# Nanobody edits against a Pseudoalteromonas DUF6916 family protein

The binding site on this DUF6916 family protein from Pseudoalteromonas posed a problem of mixed chemistry. Its strands and loops presented aromatic and aliphatic side chains among charged groups and exposed backbone, so a binder had to cover nonpolar surface without stranding polar atoms. All structures and outcomes here came from computation, and no affinity was measured.

Target sequence: MDILKREEIDSLINENLILIDPEGTQVELKVVEVESTILNGDEWDSFHVILEGTEAFHVPQGTYKFAHEKLGEIDMFMSPNSQTEYEIVVSRKRDA

Starting nanobody (VHH): EVQLVESGGGLVQAGGSLRLSCVASGITLDYGLMAWYRQPPGNERDWVATIHIDRTYYADSVKGRFTVSRDNAKNTLYLQMNSLEPEDTATYYCWDQSEQIWGQGTLVTVSS

Here is the predicted structure of the unmutated complex.
Amino acid sequence: MDILKREEIDSLINENLILIDPEGTQVELKVVEVESTILNGDEWDSFHVILEGTEAFHVPQGTYKFAHEKLGEIDMFMSPNSQTEYEIVVSRKRDA
Amino acid sequence: EVQLVESGGGLVQAGGSLRLSCVASGITLDYGLMAWYRQPPGNERDWVATIHIDRTYYADSVKGRFTVSRDNAKNTLYLQMNSLEPEDTATYYCWDQSEQIWGQGTLVTVSS
Repeated sequence: MDILKREEIDSLINENLILIDPEGTQVELKVVEVESTILNGDEWDSFHVILEGTEAFHVPQGTYKFAHEKLGEIDMFMSPNSQTEYEIVVSRKRDA
Repeated sequence: EVQLVESGGGLVQAGGSLRLSCVASGITLDYGLMAWYRQPPGNERDWVATIHIDRTYYADSVKGRFTVSRDNAKNTLYLQMNSLEPEDTATYYCWDQSEQIWGQGTLVTVSS
């Protein structure tokens, strides 16, 4: 398991990530939004990434490999919000 | 040091129940994202359940049977496993997203 960094994913808004499932099937998900969660504050750096797919496929909640030239390959948990919209949540406690 | 230590695994007959514990030290288990994974013998590690703040998520294969929770007073993440099936046989690991660390695992064997 890996952890997305906010500054890296911010730079990828409107770009596609390649999602690779355990069977090697690949789909593209577009990064459309990066926003802080309610947990974000003095103790936590917490954000979510909204990804958009298409009606041609649906990805169930789970852990997947995501690939992009600027990220390499990272393993992240992702959950669907709808048929075509997905969310990755990242929460990291800030250094004291 | 930051450490996660799982316990509660063992041998159980199908239809039985177990509760796994993951005790953290060196960090406070509070609202961050934590998860349970399992590795069946000879297979890859599969996602089981995730908790973030008060939201919980489950793999389809365990929905309705497993419950993830945490107890901040005991600094412990739990996995309550009910209606166990032989396919649930695996080493179960807890994971903390913030520290990027795994526990050492606890073995669950479900006999038919």

Numbering runs sequentially along each chain rather than by an antibody scheme. Each mutant was compared with the parent sequence, the best design up to that point.

## Glycine in place of Gln97

Glycine in place of Gln97, in CDR3, ranked far worse. The glutamine had rested against target Ile3 and hydrogen-bonded to the backbone of Val89 and Ser91. Glycine had no side chain for either role, which may explain why no reliable binding mode emerged.

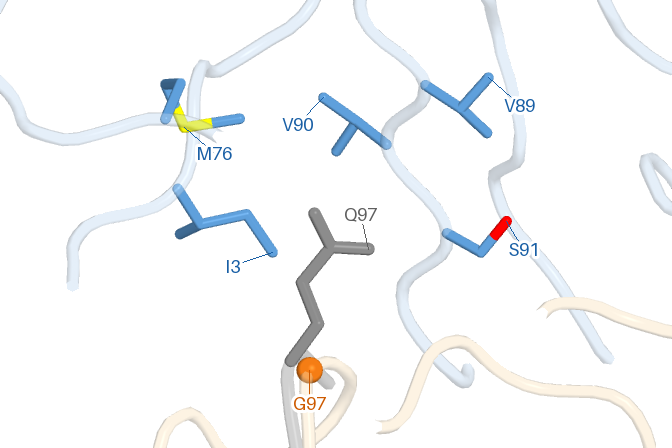
Glycine in place of Gln97, overlaid on the parent pose near target Ile3, Val89 and Ser91, with the old side chain gray, the new residue orange and target residues blue. Throughout, dashed lines are the polar contacts of just the one model drawn; only those that persist from model to model count as bonds in the text.

## Aspartate in place of Ser98

Predicted binding was reduced with aspartate in place of Ser98, in CDR3. The serine had contacted target Trp44 and Arg92 and hydrogen-bonded to the Lys93 backbone. Aspartate formed a salt bridge with Arg92 but gave up Trp44 and Lys93 as the nanobody shifted, apparently a poor exchange.

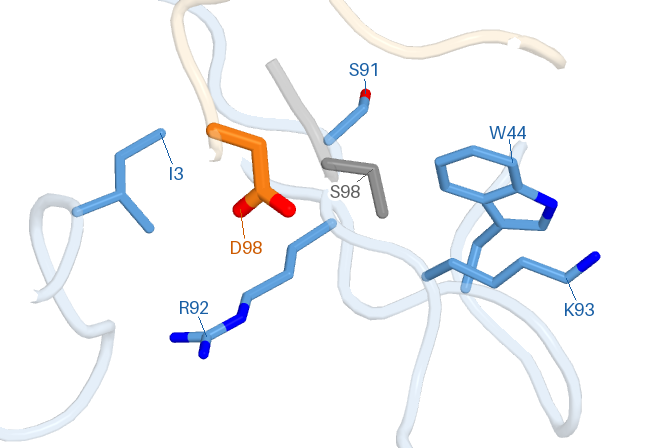
Aspartate in place of Ser98, near target Trp44, Arg92 and Lys93.

## Histidine in place of Tyr31, threonine in place of Gln97

Histidine in place of Tyr31, in CDR1, with threonine in place of Gln97, was computed to be strongly unfavorable. The complex could not be modelled reliably. Tyr31 had lain against target Leu39, and threonine was probably too short for the glutamine's backbone bonds, but the two effects were inseparable.

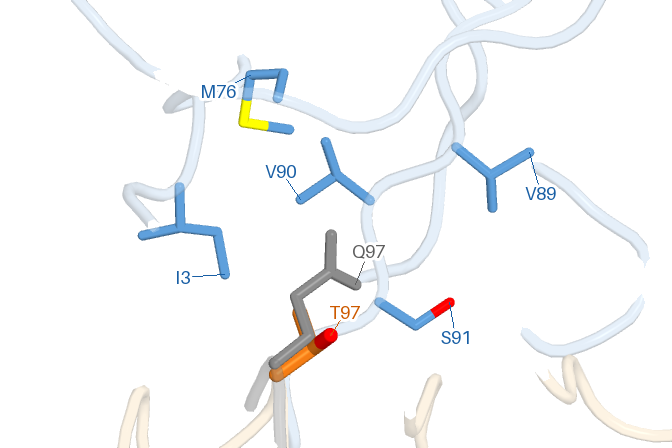
Threonine in place of Gln97, overlaid on the parent pose near target Ile3, Val89 and Ser91.

## Leucine in place of His52

Leucine in place of His52, in CDR2, left predicted binding essentially unchanged. It retained the histidine's contact with target Val89 but not its hydrogen bond to Ser91. In the shifted pose, the backbone of binder Tyr31 bonded to Ser91 instead, perhaps compensating. The edit was not kept.

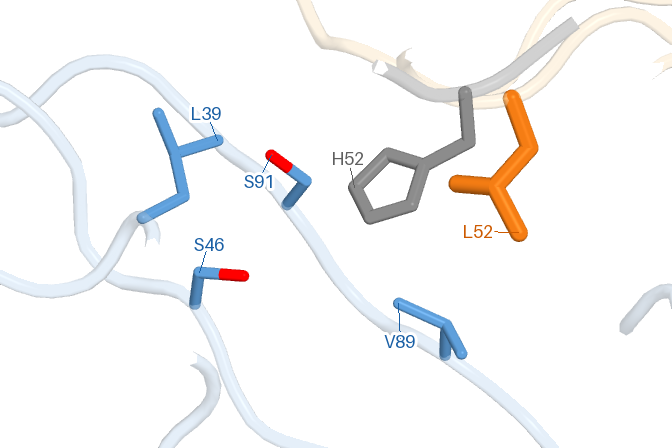
Leucine in place of His52, near target Val89 and Ser91.

## Alanine in place of Ser98

Predicted affinity was much lower with alanine in place of Ser98, and the pose became uncertain. Only a hydroxyl had been removed, suggesting that the serine's hydrogen bond to the target's Lys93 backbone helped hold CDR3.

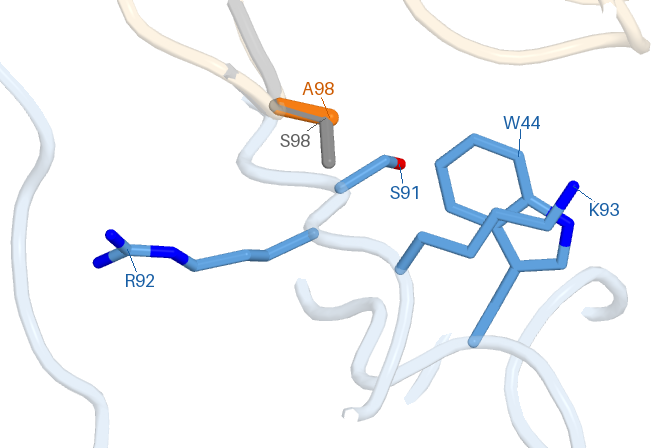
Alanine in place of Ser98, overlaid on the parent pose near target Trp44 and Lys93.

## Lysine in place of Gly32

Lysine in place of Gly32, in CDR1, ranked worse. It leaned on target Trp44, which glycine had only grazed, while binder Tyr37 and Trp95 lost target Met1. The added bulk may have disturbed the fit elsewhere.

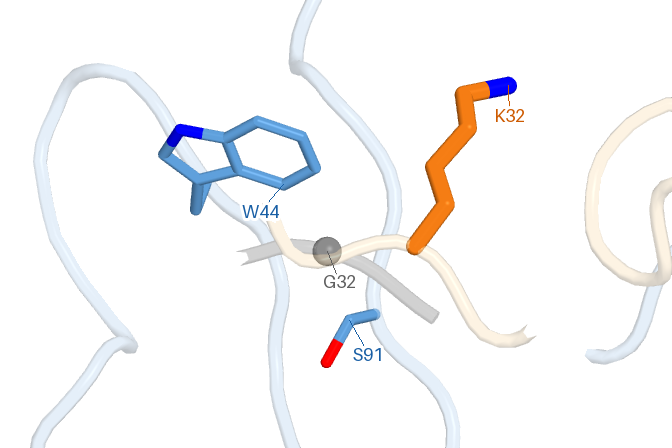
Lysine in place of Gly32, near target Trp44 and Ser91.

## Histidine in place of Trp95

Histidine in place of Trp95, in CDR3, sharply reduced predicted binding. The tryptophan had covered target Met1, and the mutant gave no dependable pose. A smaller, more polar ring presumably suited the nonpolar methionine less well.

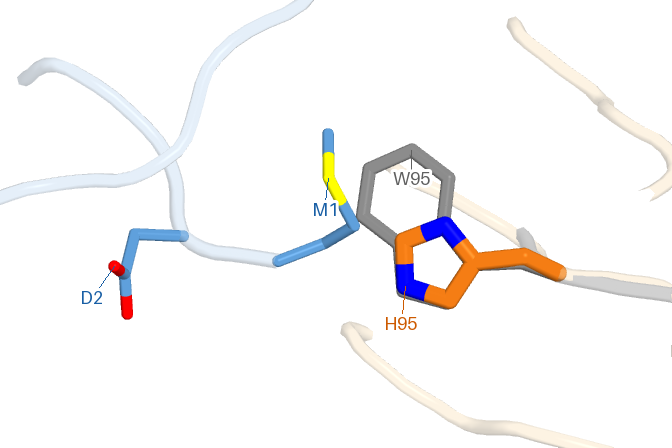
Histidine in place of Trp95, overlaid on the parent pose near target Met1 and Asp2.

## Lysine in place of His52, threonine in place of Ser98

The mutant with lysine in place of His52 and threonine in place of Ser98 ranked far worse. It had no reliable placement. A charge beside target Val89 or an extra methyl near Trp44 could have been responsible.

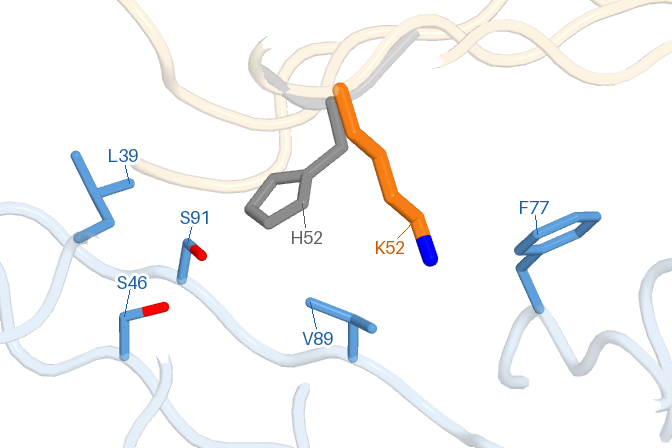
Lysine in place of His52, overlaid on the parent pose near target Val89 and Ser91.

## Tyrosine in place of Gln97

Tyrosine in place of Gln97 was computed to be highly unfavorable. The pose was again unresolved. Like glycine and threonine, the ring lacked the amide that had bonded to the target's Val89 and Ser91 backbone, a plausible common cause.

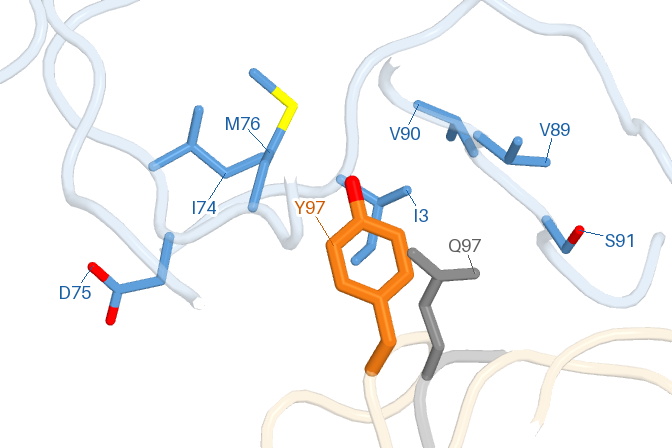
Tyrosine in place of Gln97, near target Ile3, Val89 and Ser91.

## Phenylalanine in place of Gly32, tryptophan in place of Ser98

Predicted affinity was far lower with phenylalanine in place of Gly32 and tryptophan in place of Ser98. No credible complex resulted. Both small residues had bordered target Trp44, and either ring may have crowded it.

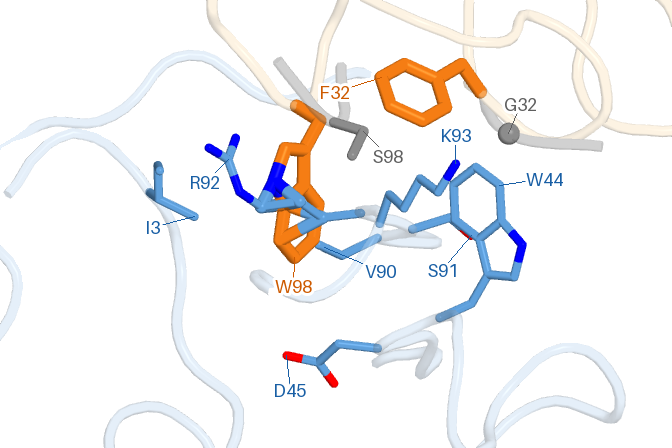
Tryptophan in place of Ser98 and phenylalanine in place of Gly32, near target Trp44, Arg92 and Lys93.

## Phenylalanine in place of Leu33

Phenylalanine in place of Leu33, in CDR1, ranked much worse. The leucine had only brushed target Val89, so its contacts did not explain why the pose became unreliable.

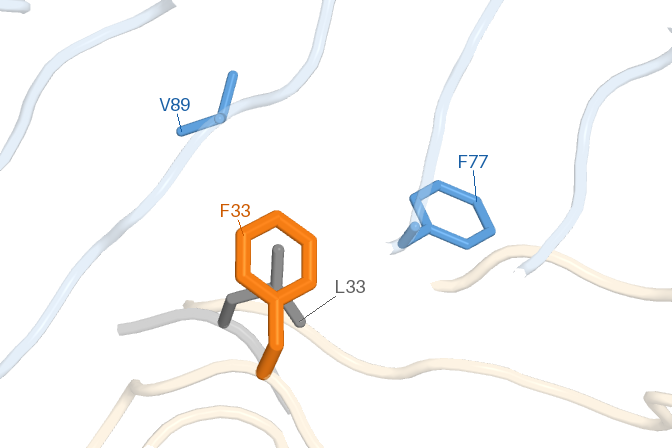
Phenylalanine in place of Leu33, near target Phe77 and Val89.

## Histidine in place of Tyr57, alanine in place of Ser98

Histidine in place of Tyr57, in CDR2, with alanine in place of Ser98, greatly reduced predicted binding. Tyr57 had lain across target Gln61, Phe77 and Ser79. Alanine alone had already left the pose uncertain, so the same result here revealed little about histidine.

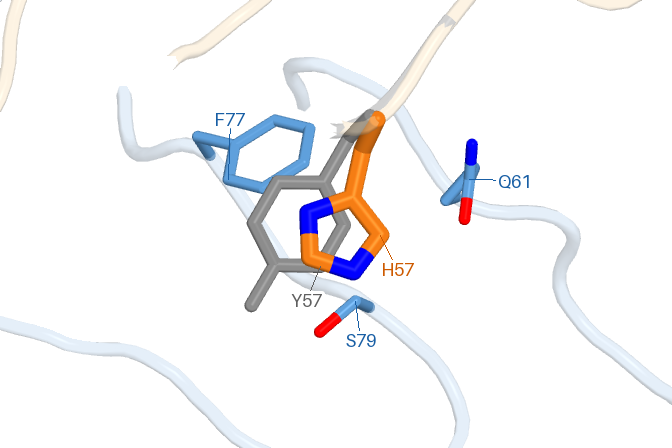
Histidine in place of Tyr57, overlaid on the parent pose near target Gln61, Phe77 and Ser79.

## Arginine in place of Tyr31, valine in place of Ile53

Predicted affinity stayed about level with arginine in place of Tyr31 and valine in place of Ile53, in CDR2. Both positions still contacted target Leu39, and binder Asp30 gained a hydrogen bond to Trp44. This exposed loop leucine seemed to accept varied partners. Neither edit was kept.

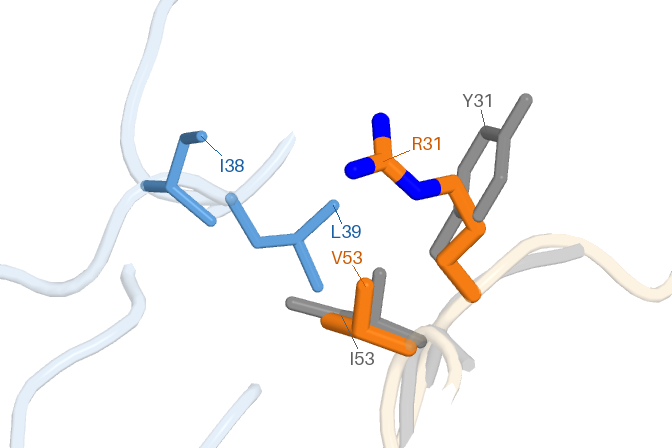
Arginine in place of Tyr31 and valine in place of Ile53, near target Ile38 and Leu39.

## Phenylalanine in place of Thr50 and His52

Phenylalanine in place of both Thr50 and His52, in CDR2, improved predicted binding, and this mutant became the parent sequence. Phe50 kept the threonine's contact with target Phe77 and added Thr63. Phe52 gave up the Ser91 hydrogen bond but extended from Val89 to Thr37 and Leu39. Broader nonpolar coverage probably helped, although neither ring could be credited alone.

Elsewhere, binder Asp30 hydrogen-bonded to Trp44, the Leu33 backbone bonded to Ser91, and Arg55 paired with target Glu87. Binder Tyr31 eased off Leu39, Tyr57 left Gln61, and Tyr37 lost its hydrogen bond to Thr63.

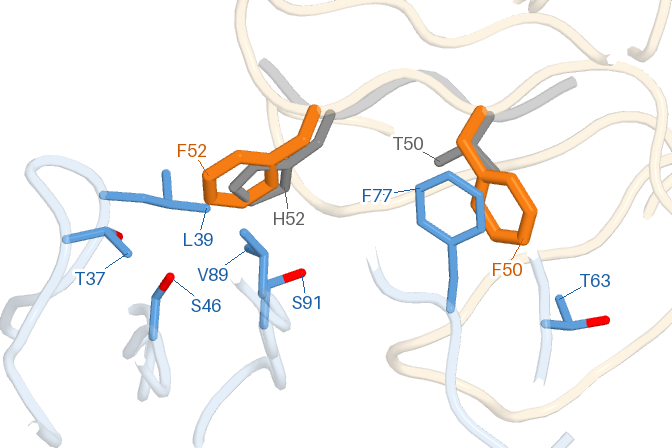
Phenylalanine in place of Thr50 and His52, near target Thr37, Leu39, Thr63, Phe77 and Val89.

## Serine in place of Gly32, threonine in place of Phe50

Serine in place of Gly32, with threonine in place of Phe50, ranked far worse than the new parent sequence. Threonine retained target Phe77 but lost Thr63, serine only skimmed Trp44 and Ser91, and binder Asp30 lost its bond to Trp44. This was consistent with a useful ring at position 50, though serine may have contributed.

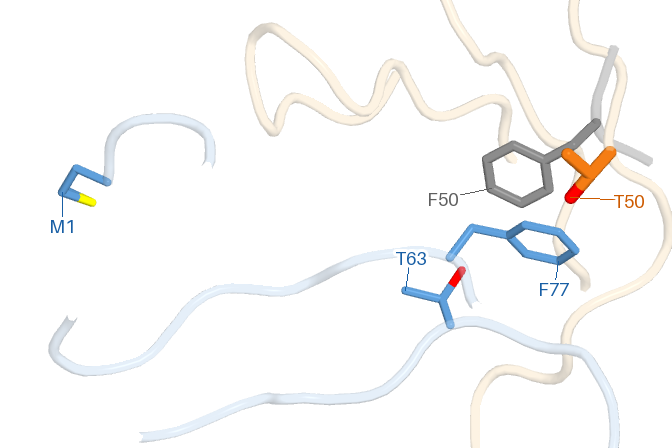
Threonine in place of Phe50, near target Thr63 and Phe77.

## Alanine in place of Ser98, alongside Phe50 and Phe52

On this parent sequence, alanine in place of Ser98 lowered predicted affinity. It still touched target Trp44 but lost Arg92 and the Lys93 backbone bond, while binder Leu33 and Gln97 lost hydrogen bonds to Ser91. A pose persisted this time, perhaps supported by the two phenylalanines.

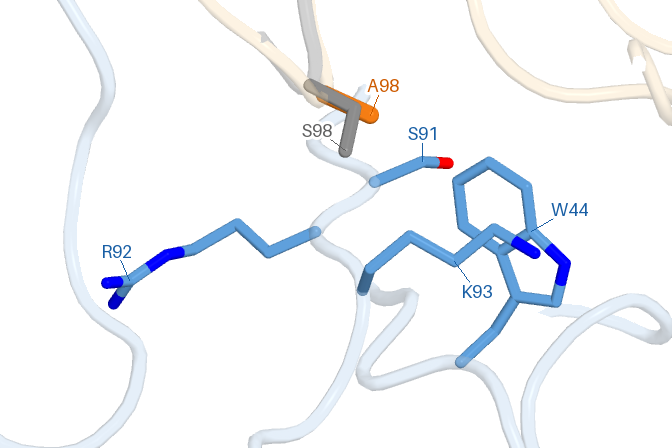
Alanine in place of Ser98, near target Trp44, Arg92 and Lys93.

## Glycine in place of Tyr31

Glycine in place of Tyr31 ranked better and was carried forward in the parent sequence. Both residues made only glancing contact with target Leu39, so the contacts did not explain the gain. Removing a largely idle ring may have let CDR1 settle.

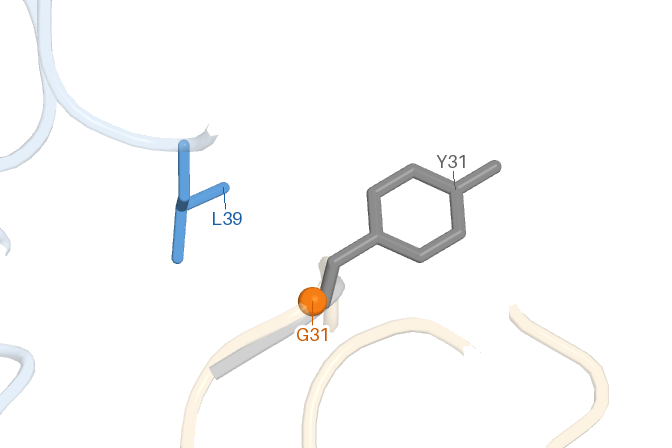
Glycine in place of Tyr31, near target Leu39.

## Aspartate in place of Gly32, glutamine in place of Ser98

Aspartate in place of Gly32, with glutamine in place of Ser98, was computed to be very unfavorable. Glutamine kept a bond to the target's Lys93 backbone but traded Trp44 for Arg92. Aspartate pressed against Trp44, which binder Asp30 no longer engaged. Either larger side chain may have disturbed this corner.

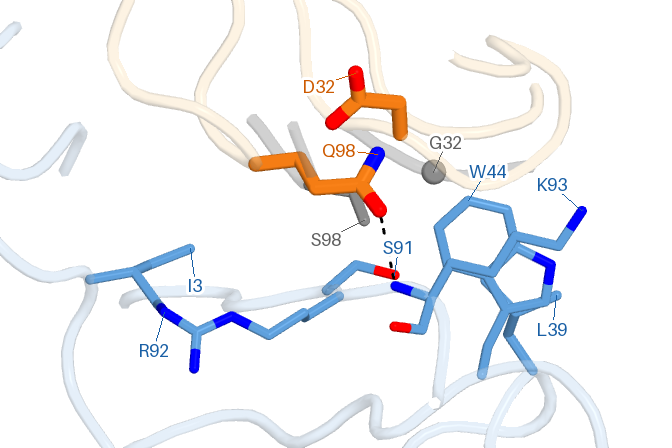
Glutamine in place of Ser98 and aspartate in place of Gly32, near target Trp44, Arg92 and Lys93.

## What the predictions favored at this site

The best design carried glycine in place of Tyr31 and phenylalanine in place of Thr50 and His52. It ranked far better than the start, with a confidently predicted interface.

Final sequence: EVQLVESGGGLVQAGGSLRLSCVASGITLDGGLMAWYRQPPGNERDWVAFIFIDRTYYADSVKGRFTVSRDNAKNTLYLQMNSLEPEDTATYYCWDQSEQIWGQGTLVTVSS

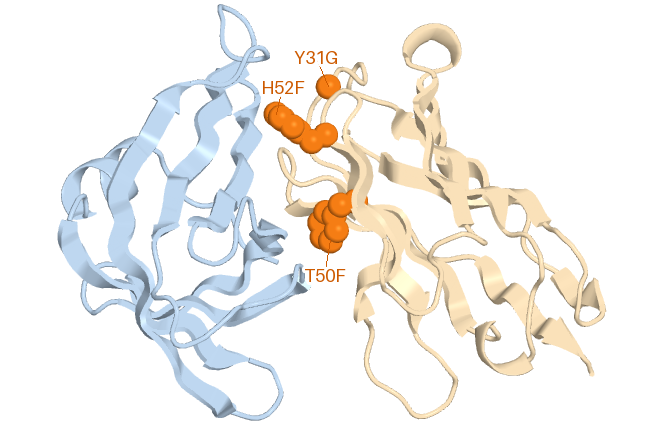
The whole final complex, with the target pale blue, the binder pale orange and side chains that differ from the start as orange spheres.

The predictions favored aromatic cover of the target's Thr63, Phe77, Val89 and Leu39, supplied by binder Phe50 and Phe52 together. Binder Trp47 and Tyr57 also met Phe77, though neither was tested alone, and tryptophan was preferred to histidine at position 95, against target Met1.

The target's exposed backbone appeared to need precisely sized polar partners: binder Gln97 for Val89 and Ser91, and Ser98 for Lys93. Every mutant altering either ranked worse, even one that gained a salt bridge. In CDR1, the predictions favored glycine at position 31 once the phenylalanines were present, and argued against enlarging Leu33 or adding a side chain at Gly32, beside target Trp44.